# Side-chain substitutions in a nanobody against Pantoea superoxide dismutase

A protein surface that mixes greasy and charged side chains poses a double problem. A binder must cover the nonpolar groups closely, yet any charge or hydrogen-bonding group that it takes out of water needs a new partner. The site considered here, on a superoxide dismutase from Pantoea, is such a surface, built from strands, helices and loops.

Target sequence: MKFLVLLTPVAGRDPAEFRPYAVAEMQAVWNDYKAGALREIYFSPSPLIVSVIYETSARDELETLVARLPMVEADLLSVQIVEMGPMHSFEVLFAPTAA

The binder is a nanobody of 126 residues, numbered sequentially along the chain rather than by an antibody scheme.

Starting sequence: QVQLVESGGGLVQAGGSLRLSCAVSGRTSNILVLGWFRQAPGKEREFVATILVLGSRLLYADSVKGRFTISRDTAKNMVFLQMNSLKIEDTALYYCAVSETYRAKRFYIPSEYDYWGQGTQVTVSS

A model of the two together, with the target as the first chain:
Amino acid sequence: MKFLVLLTPVAGRDPAEFRPYAVAEMQAVWNDYKAGALREIYFSPSPLIVSVIYETSARDELETLVARLPMVEADLLSVQIVEMGPMHSFEVLFAPTAA
Amino acid sequence: QVQLVESGGGLVQAGGSLRLSCAVSGRTSNILVLGWFRQAPGKEREFVATILVLGSRLLYADSVKGRFTISRDTAKNMVFLQMNSLKIEDTALYYCAVSETYRAKRFYIPSEYDYWGQGTQVTVSS
């Protein structure tokens, strides 16, 4: 199963609150990458968004991994999860021409 | 988007029990927080109970701990609130609410929830 996870700062948090968690957060991201669950990670500065592609065998596995991210546990990052599937719309390129 | 419909409210004597149901429809796969709130006349909406999907946590307001149980049937897209040992103070309009955004310590705040039902009335008589 493949997921897009969007991580954004919780409103009202001072940027200095993030600094103590930086190493632990990056270590958690690196461990999940090495384990093969975290596939891709990208940073957008304006607006500040971290976009992560996960691939796991079950949704419960994904939820466990995201819930234990240090900045998520510390209420510094908000989480949204979007489940992704195949881009079925490509099929229109191979469908017979209408009438 | 997401629609919520509560049911199961009614009149009950103090000490009695009710089970509230919330049917959740629409795009439910992205929901990360599911909760119950209540509002008594002339008061602000207050937190009752929540399910945090991340970490599989069930959380309760102190005033209802031990008496109320929140649960979910994911297959049927239902959220429930079992209310036992009801008190007159539990009289309120009960709302089901959900969010597609998870914040670990913001679950008790009504403005953090994206979608709300219309509410079901619970009235506890002496």
């Amino acid at each position: 199963m493949k997921f897009l996870v969007l991580l954004t700062p919780v409103a009202g948090r001072d940027p200095a609150e993030f600094r103590p968690y930086a190493v632990a957060e990056m270590q958690a991201v690196w461990n999940d990458y090495k384990a093969g669950a975290l596939r891709e990670i990208y940073f957008s500065p304006s607006p500040l968004i971290v976009s992560v592609i996960y691939e796991t065998s079950a949704r419960d596995e994904l939820e466990t991994l995201v819930a234990r991210l240090p900045m998520v546990e510390a209420d510094l990052l908000s989480v949204q999860i979007v489940e992704m599937g195949p881009m079925h719309s490509f099929e229109v390129l191979f469908a017979p021409t209408a009438a | 988007q997401v629609q919520l419909v509560e049911s199961g409210g009614g009149l009950v004597q103090a000490g009695g029990s009710l089970r509230l149901s919330c049917a959740v429809s629409g795009r439910t796969s992205n929901i990360l927080v599911l909760g119950w709130f209540r509002q008594a006349p002339g008061k602000e909406r207050e937190f009752v109970a929540t399910i945090l999907v991340l970490g599989s946590r069930l959380l309760y307001a102190d005033s209802v701990k031990g008496r109320f149980t929140i649960s979910r049937d994911t297959a049927k897209n239902m959220v429930f609130l079992q209310m036992n040992s009801l008190k007159i103070e539990d009289t309120a309009l009960y709302y089901c609410a959900v969010s597609e955004t998870y914040r670990a310590k913001r679950f008790y705040i009504p403005s953090e929830y994206d979608y709300w039902g219309q509410g079901t009335q619970v009235t506890v008589s002496s």

All structures and binding effects described here are computed, and none is measured.

In the starting model, the nanobody's three binding loops share the site. In CDR1, L32 lies against the target's strand at V79, Q80 and I81. In CDR2, V53 and L54 meet a target helix around E63. CDR3 runs from the same strand to the loop bearing the target's D75. Each variant is made from, and compared with, the best design so far, called the working design. Substitutions always refer to the nanobody.

## K105N

The predicted outcome of K105N for engagement of the target is a loss. In CDR3, K105 rests against the target's D75 and hydrogen-bonds to it through the backbone. Asparagine keeps the touch but loses the bond. It also removes a positive charge beside an acidic residue, which may add to the cost. Lysine stays.

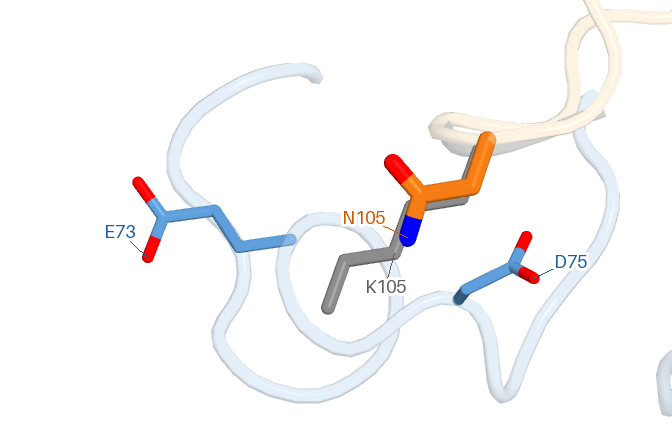
K105N beside target E73 and D75, with the old side chain gray, the new one orange and target residues blue. In every panel, a dashed line is a polar contact in that particular model; a bond that most other predictions lack is treated as absent in the text.

## L54Q

Binding is modelled for L54Q, which hurts it severely. L54, in CDR2, reaches from E63 and A67 on the target helix to V79 on the strand. The variant cannot be placed reliably, so its contacts are unknown. Glutamine is close to leucine in size, suggesting that the trouble is a polar amide on a largely nonpolar patch. Leucine is retained.

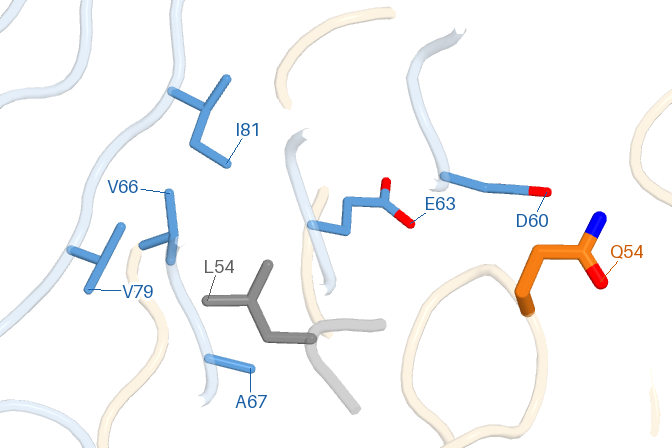
L54Q laid onto the earlier design's pose, near target E63, V66, A67, V79 and I81.

## Y102S

The Y102S variant is predicted to be a worse binder than the working design. Y102, in CDR3, covers the target's V72 and V79 with its ring and forms a backbone-to-backbone hydrogen bond with V79. Serine preserves the bond but leaves the valines uncovered. Elsewhere, L54 slips off target A67 while R106 gains contact with target V10. The backbone bond alone appears insufficient, and tyrosine stays.

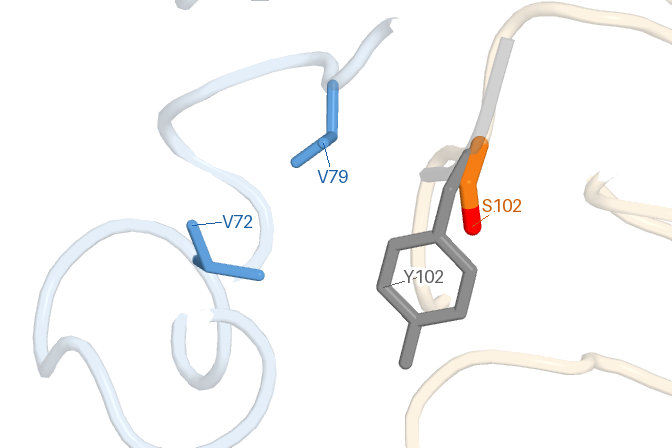
Y102S with target V72 and V79.

## Y102K

The computed outcome of Y102K is a large loss, and no dependable model of the complex emerges. Lysine is long enough to reach the target's V72 and V79, but it offers a flexible chain and a charged tip in place of a broad ring. Together with the serine result, this suggests that these valines need nonpolar cover. The substitution is dropped.

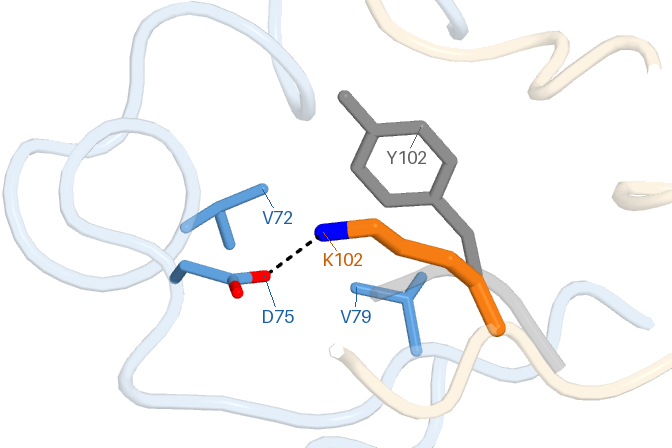
Y102K with target V72, D75 and V79.

## E100R

Binding is evaluated for E100R, which is predicted neither to help nor to hurt. This CDR3 position only grazes the target's V79 and Q80, before and after the change. Reversing a charge probably matters little when it has no close partner on the target. The working design keeps glutamate.

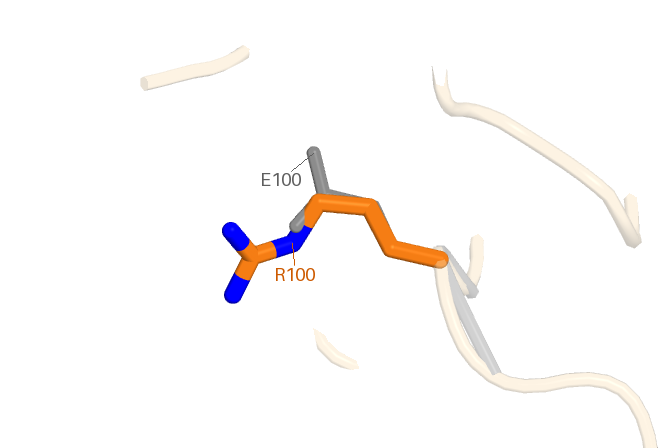
E100R, with no target residue close enough to be drawn.

## L32F, T101I and Y102N

The variant combining L32F, T101I and Y102N is expected to be a far worse binder, and its position on the target is unresolved. All three original residues contact the target strand between V79 and I81. Phenylalanine adds bulk, isoleucine removes a hydroxyl beside target Q80, and asparagine takes away the aromatic ring. The last fits the earlier losses at position 102, but the effects cannot be separated. None is kept.

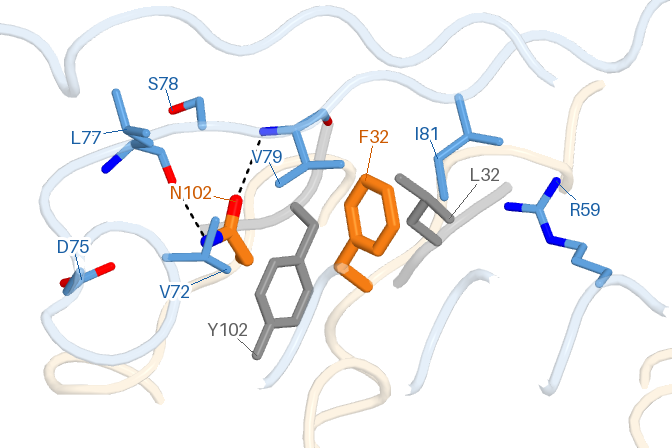
Y102N and L32F with target R59, V72, L77, V79 and I81.

## V53I

The predicted outcome of V53I is essentially no change. V53, in CDR2, leans on the target's E63, whereas the larger isoleucine only brushes it. Nanobody R106 also picks up contact with target V10. An extra carbon seems to have little to gain beside a glutamate, and valine remains.

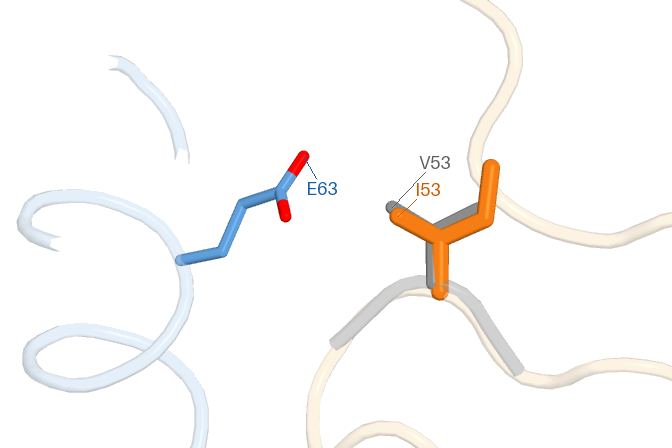
V53I with target E63.

## R106D

Binding is modelled for R106D, which helps it. R106, in CDR3, forms a salt bridge with the target's D75 and a hydrogen bond to the backbone of target A11, but it also sits near the positive target R13. Aspartate gives up both bonds and brings its own negative charge near D75. Meanwhile, nanobody R103 takes over the salt bridge, losing its hydrogen bond to target S78 and itself approaching R13.

These contacts do not clearly explain the gain. One possibility is that the loop, rich in positive residues, settles better with one fewer. R106D enters the working design.

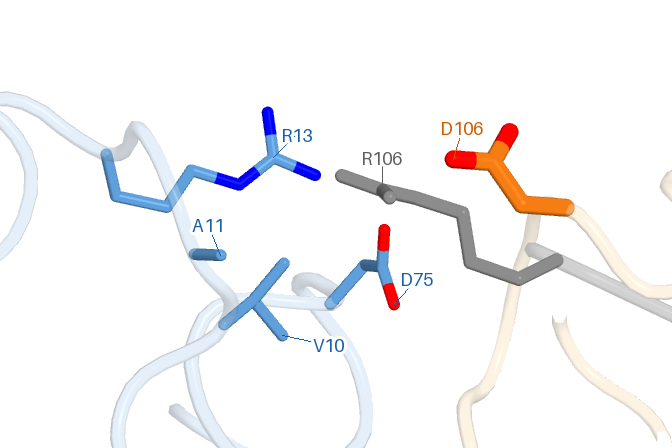
R106D with target V10, A11, R13 and D75.

## E100L

The E100L variant is predicted to bind about as well as the working design. Like glutamate, leucine stays at the fringe of the target's V79 and Q80. Acidic, basic and nonpolar residues have now behaved alike here, presumably because a hydrophobic group is useful only if it reaches a surface to cover. The substitution is not adopted at this step.

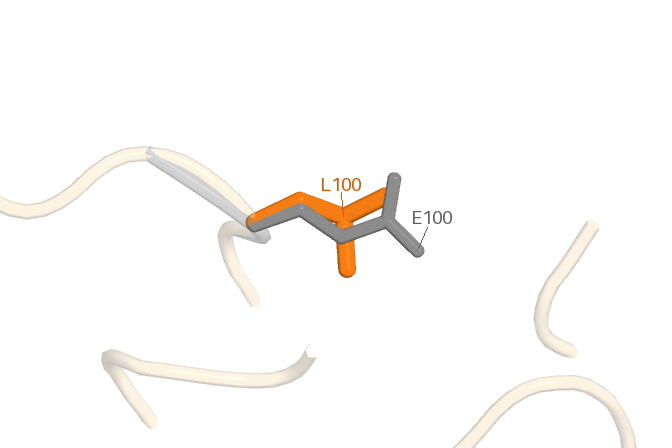
E100L, with no target residue near enough to be shown.

## N30L, L54I and A104F

The computed outcome of N30L, L54I and A104F together is a large loss, with no trustworthy placement of the nanobody. N30, in CDR1, lies at the edge of target residues I81 to E83, L54 contacts target E63 and V79, and A104, in CDR3, touches and backbone-bonds to target D75. Isoleucine branches closer to the backbone than leucine and may fit differently, while the other changes put greasy groups near acidic residues. Any could be responsible, and all are discarded.

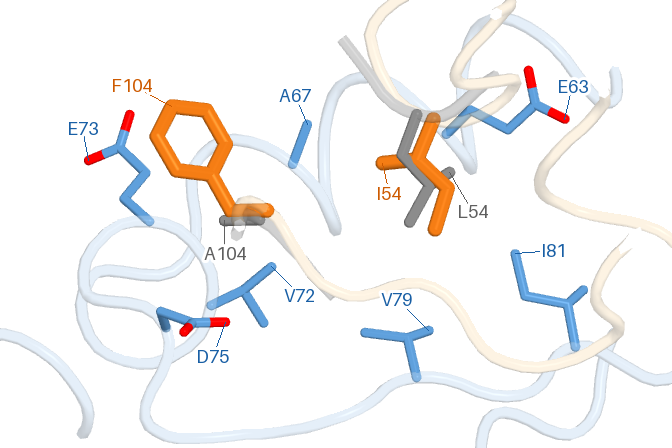
L54I and A104F with target E63, A67, E73, D75 and V79.

## L32I

Binding is evaluated for L32I, which is predicted to hurt it. Leucine spans the target's V79, Q80 and I81, but isoleucine holds only I81. A hydrogen bond that nanobody T101 makes to target Q80 in the working design also disappears. Because the two side chains are isomers, the loss points to shape rather than hydrophobicity. Leucine stays.

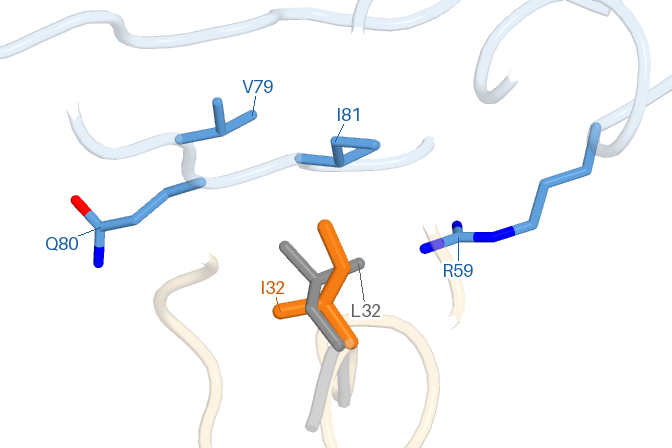
L32I with target R59, V79, Q80 and I81.

## V53R

The V53R variant is expected to be about as good a binder as the working design. Valine now makes only slight contact with the target's E63. Arginine forms a salt bridge with E63 and lies against both it and target R59, which places two positive charges close together. Attraction and repulsion may roughly cancel, so a new salt bridge need not be a net gain. Valine is kept.

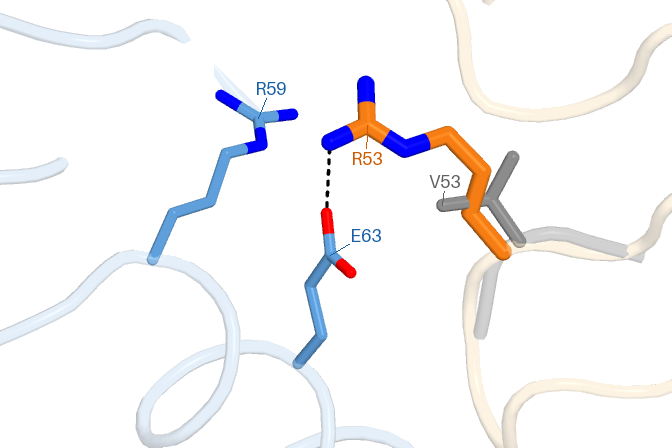
V53R with target R59 and E63.

## N30S

The predicted outcome of N30S is an improvement. Asparagine skims the target's I81, V82 and E83, and the smaller serine skims only I81. Elsewhere, nanobody V53 regains firm contact with target E63, while T101 no longer presses against target Q80. No new bond accounts for the result, although a smaller residue may let CDR1 sit more easily beside the strand. N30S joins R106D in the working design.

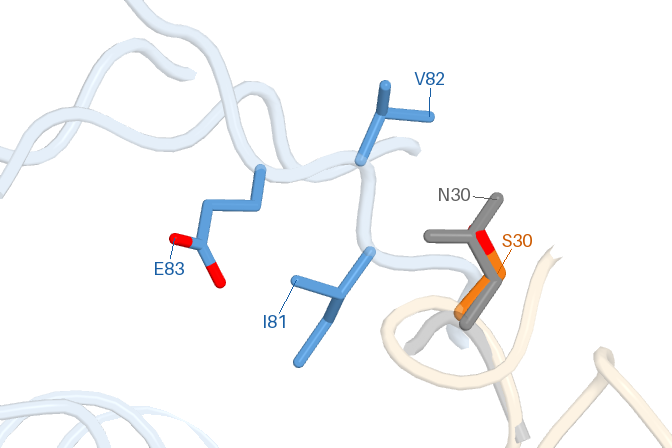
N30S with target I81, V82 and E83.

## S30N, L54Y and Y102F

Binding is modelled for S30N, L54Y and Y102F together, which hurt it badly and leave the complex without a reliable structure. S30N undoes the preceding gain. L54 now nestles among the target's E63, V66, A67 and V79, where tyrosine may be too large. Y102F keeps the ring that covers target V72 and V79 but removes its hydroxyl. Crowding at position 54 is plausible but untested on its own. The working design is unchanged.

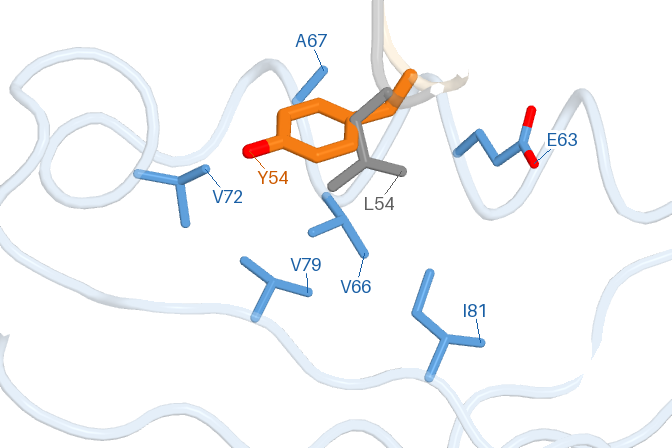
L54Y with target E63, V66, A67, V72, V79 and I81.

## I31V, E100L and A104R

The variant carrying I31V, E100L and A104R is predicted to be a better binder than the working design. Position 31, in CDR1, remains marginal to the target's R59, and position 100 to its V79 and Q80. R104 keeps alanine's touch and backbone hydrogen bond with target D75, and extends to target E73 to form a salt bridge. Nanobody R57 also pairs with E73, and S30 gains a hydrogen bond to the backbone of target I81.

Arginine suits this acidic patch, and E100L alone was neutral earlier. Even so, no variant separates A104R from I31V, so the gain belongs to the set. All three are carried forward.

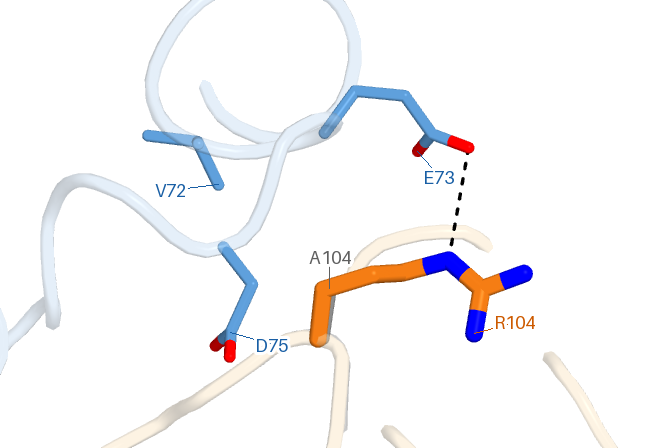
A104R with target V72, E73 and D75.

## S29P, S30A and T101N

The computed outcome of S29P, S30A and T101N is a large loss, and the variant has no well-defined binding position. Each original residue makes a hydrogen bond to the target: S29 through its backbone to R59, S30 to the backbone of I81, and T101 to Q80. Proline constrains the backbone and lacks an amide hydrogen, alanine has no hydroxyl, and asparagine alters the reach of the polar group. Their separate costs are unknown, and none is adopted.

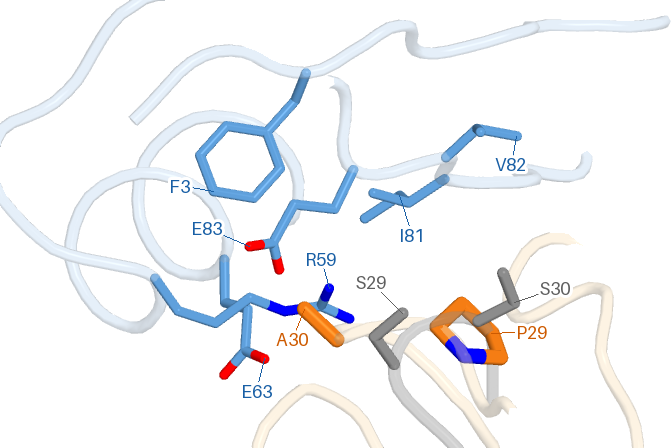
S30A and S29P laid onto the earlier design's pose, near target R59, I81, V82 and E83.

## L54N

Binding is evaluated for L54N, which is predicted to hurt it greatly. Asparagine still touches the target's E63, adds a backbone hydrogen bond to it and bonds to target T64, but it abandons target V66, A67 and V79. Nanobody V31 gains a backbone bond to target R59, and T101 closes on target Q80. However, R57 loses its salt bridge with target E73, and K105 lets go of target D75. As with glutamine, an amide seems a poor replacement for nonpolar contact, even when it finds hydrogen bonds. Leucine stays.

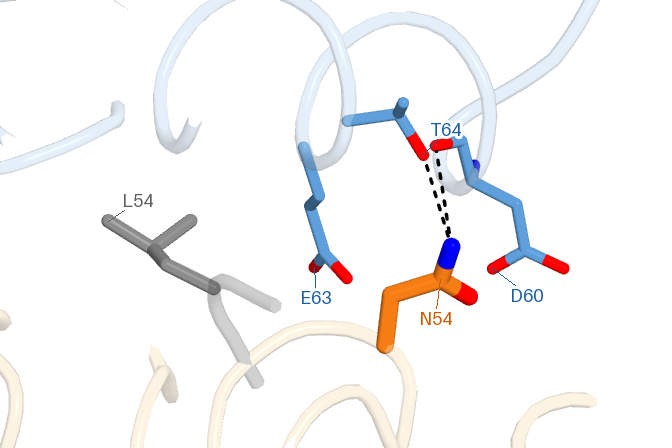
L54N with target D60, E63 and T64, the old binder laid onto the new pose.

## The final design and what the target favors

The best design overall carries N30S, I31V, E100L, A104R and R106D. It is predicted to bind far better than the starting nanobody, and its interface is modelled with confidence.

Final sequence: QVQLVESGGGLVQAGGSLRLSCAVSGRTSSVLVLGWFRQAPGKEREFVATILVLGSRLLYADSVKGRFTISRDTAKNMVFLQMNSLKIEDTALYYCAVSLTYRRKDFYIPSEYDYWGQGTQVTVSS

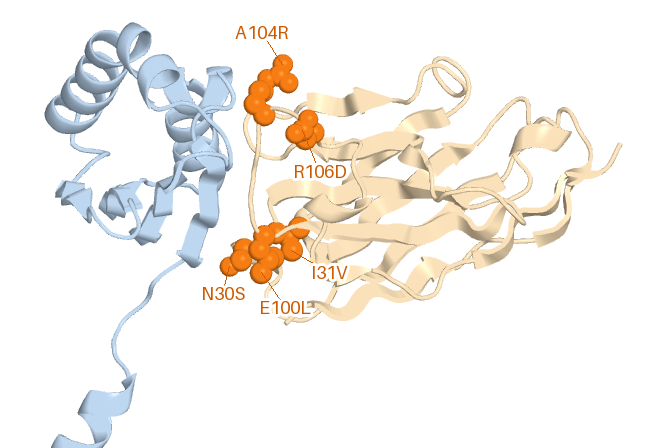
The final complex, with the target pale blue, the binder pale orange and side chains that differ from the start as orange spheres.

The predictions favor a closely fitted nonpolar core around the target's V79. Nanobody L32 covers the strand, L54 fills the space between strand and helix, and Y102 covers target V72 and V79 while pairing with the strand's backbone. Amides at position 54, serine or lysine at 102, and even isoleucine at 32 are to be avoided.

Around this core, the favored design uses small hydroxyl-bearing residues, with S30 and T101 bonding to the target strand and S29 reaching target R59 through its backbone. It meets the target's acidic E73 and D75 with positive residues at 57, 103, 104 and 105, although only lysine at 105 is supported by a single substitution. Positive charge is not favored everywhere, since aspartate outperforms arginine at 106, near target R13. Positions 53 and 100 tolerate every replacement tried without a predicted gain. New salt bridges and hydrogen bonds are best judged with their neighbors in view, and the predictions do not favor gaining them at the expense of the nonpolar core.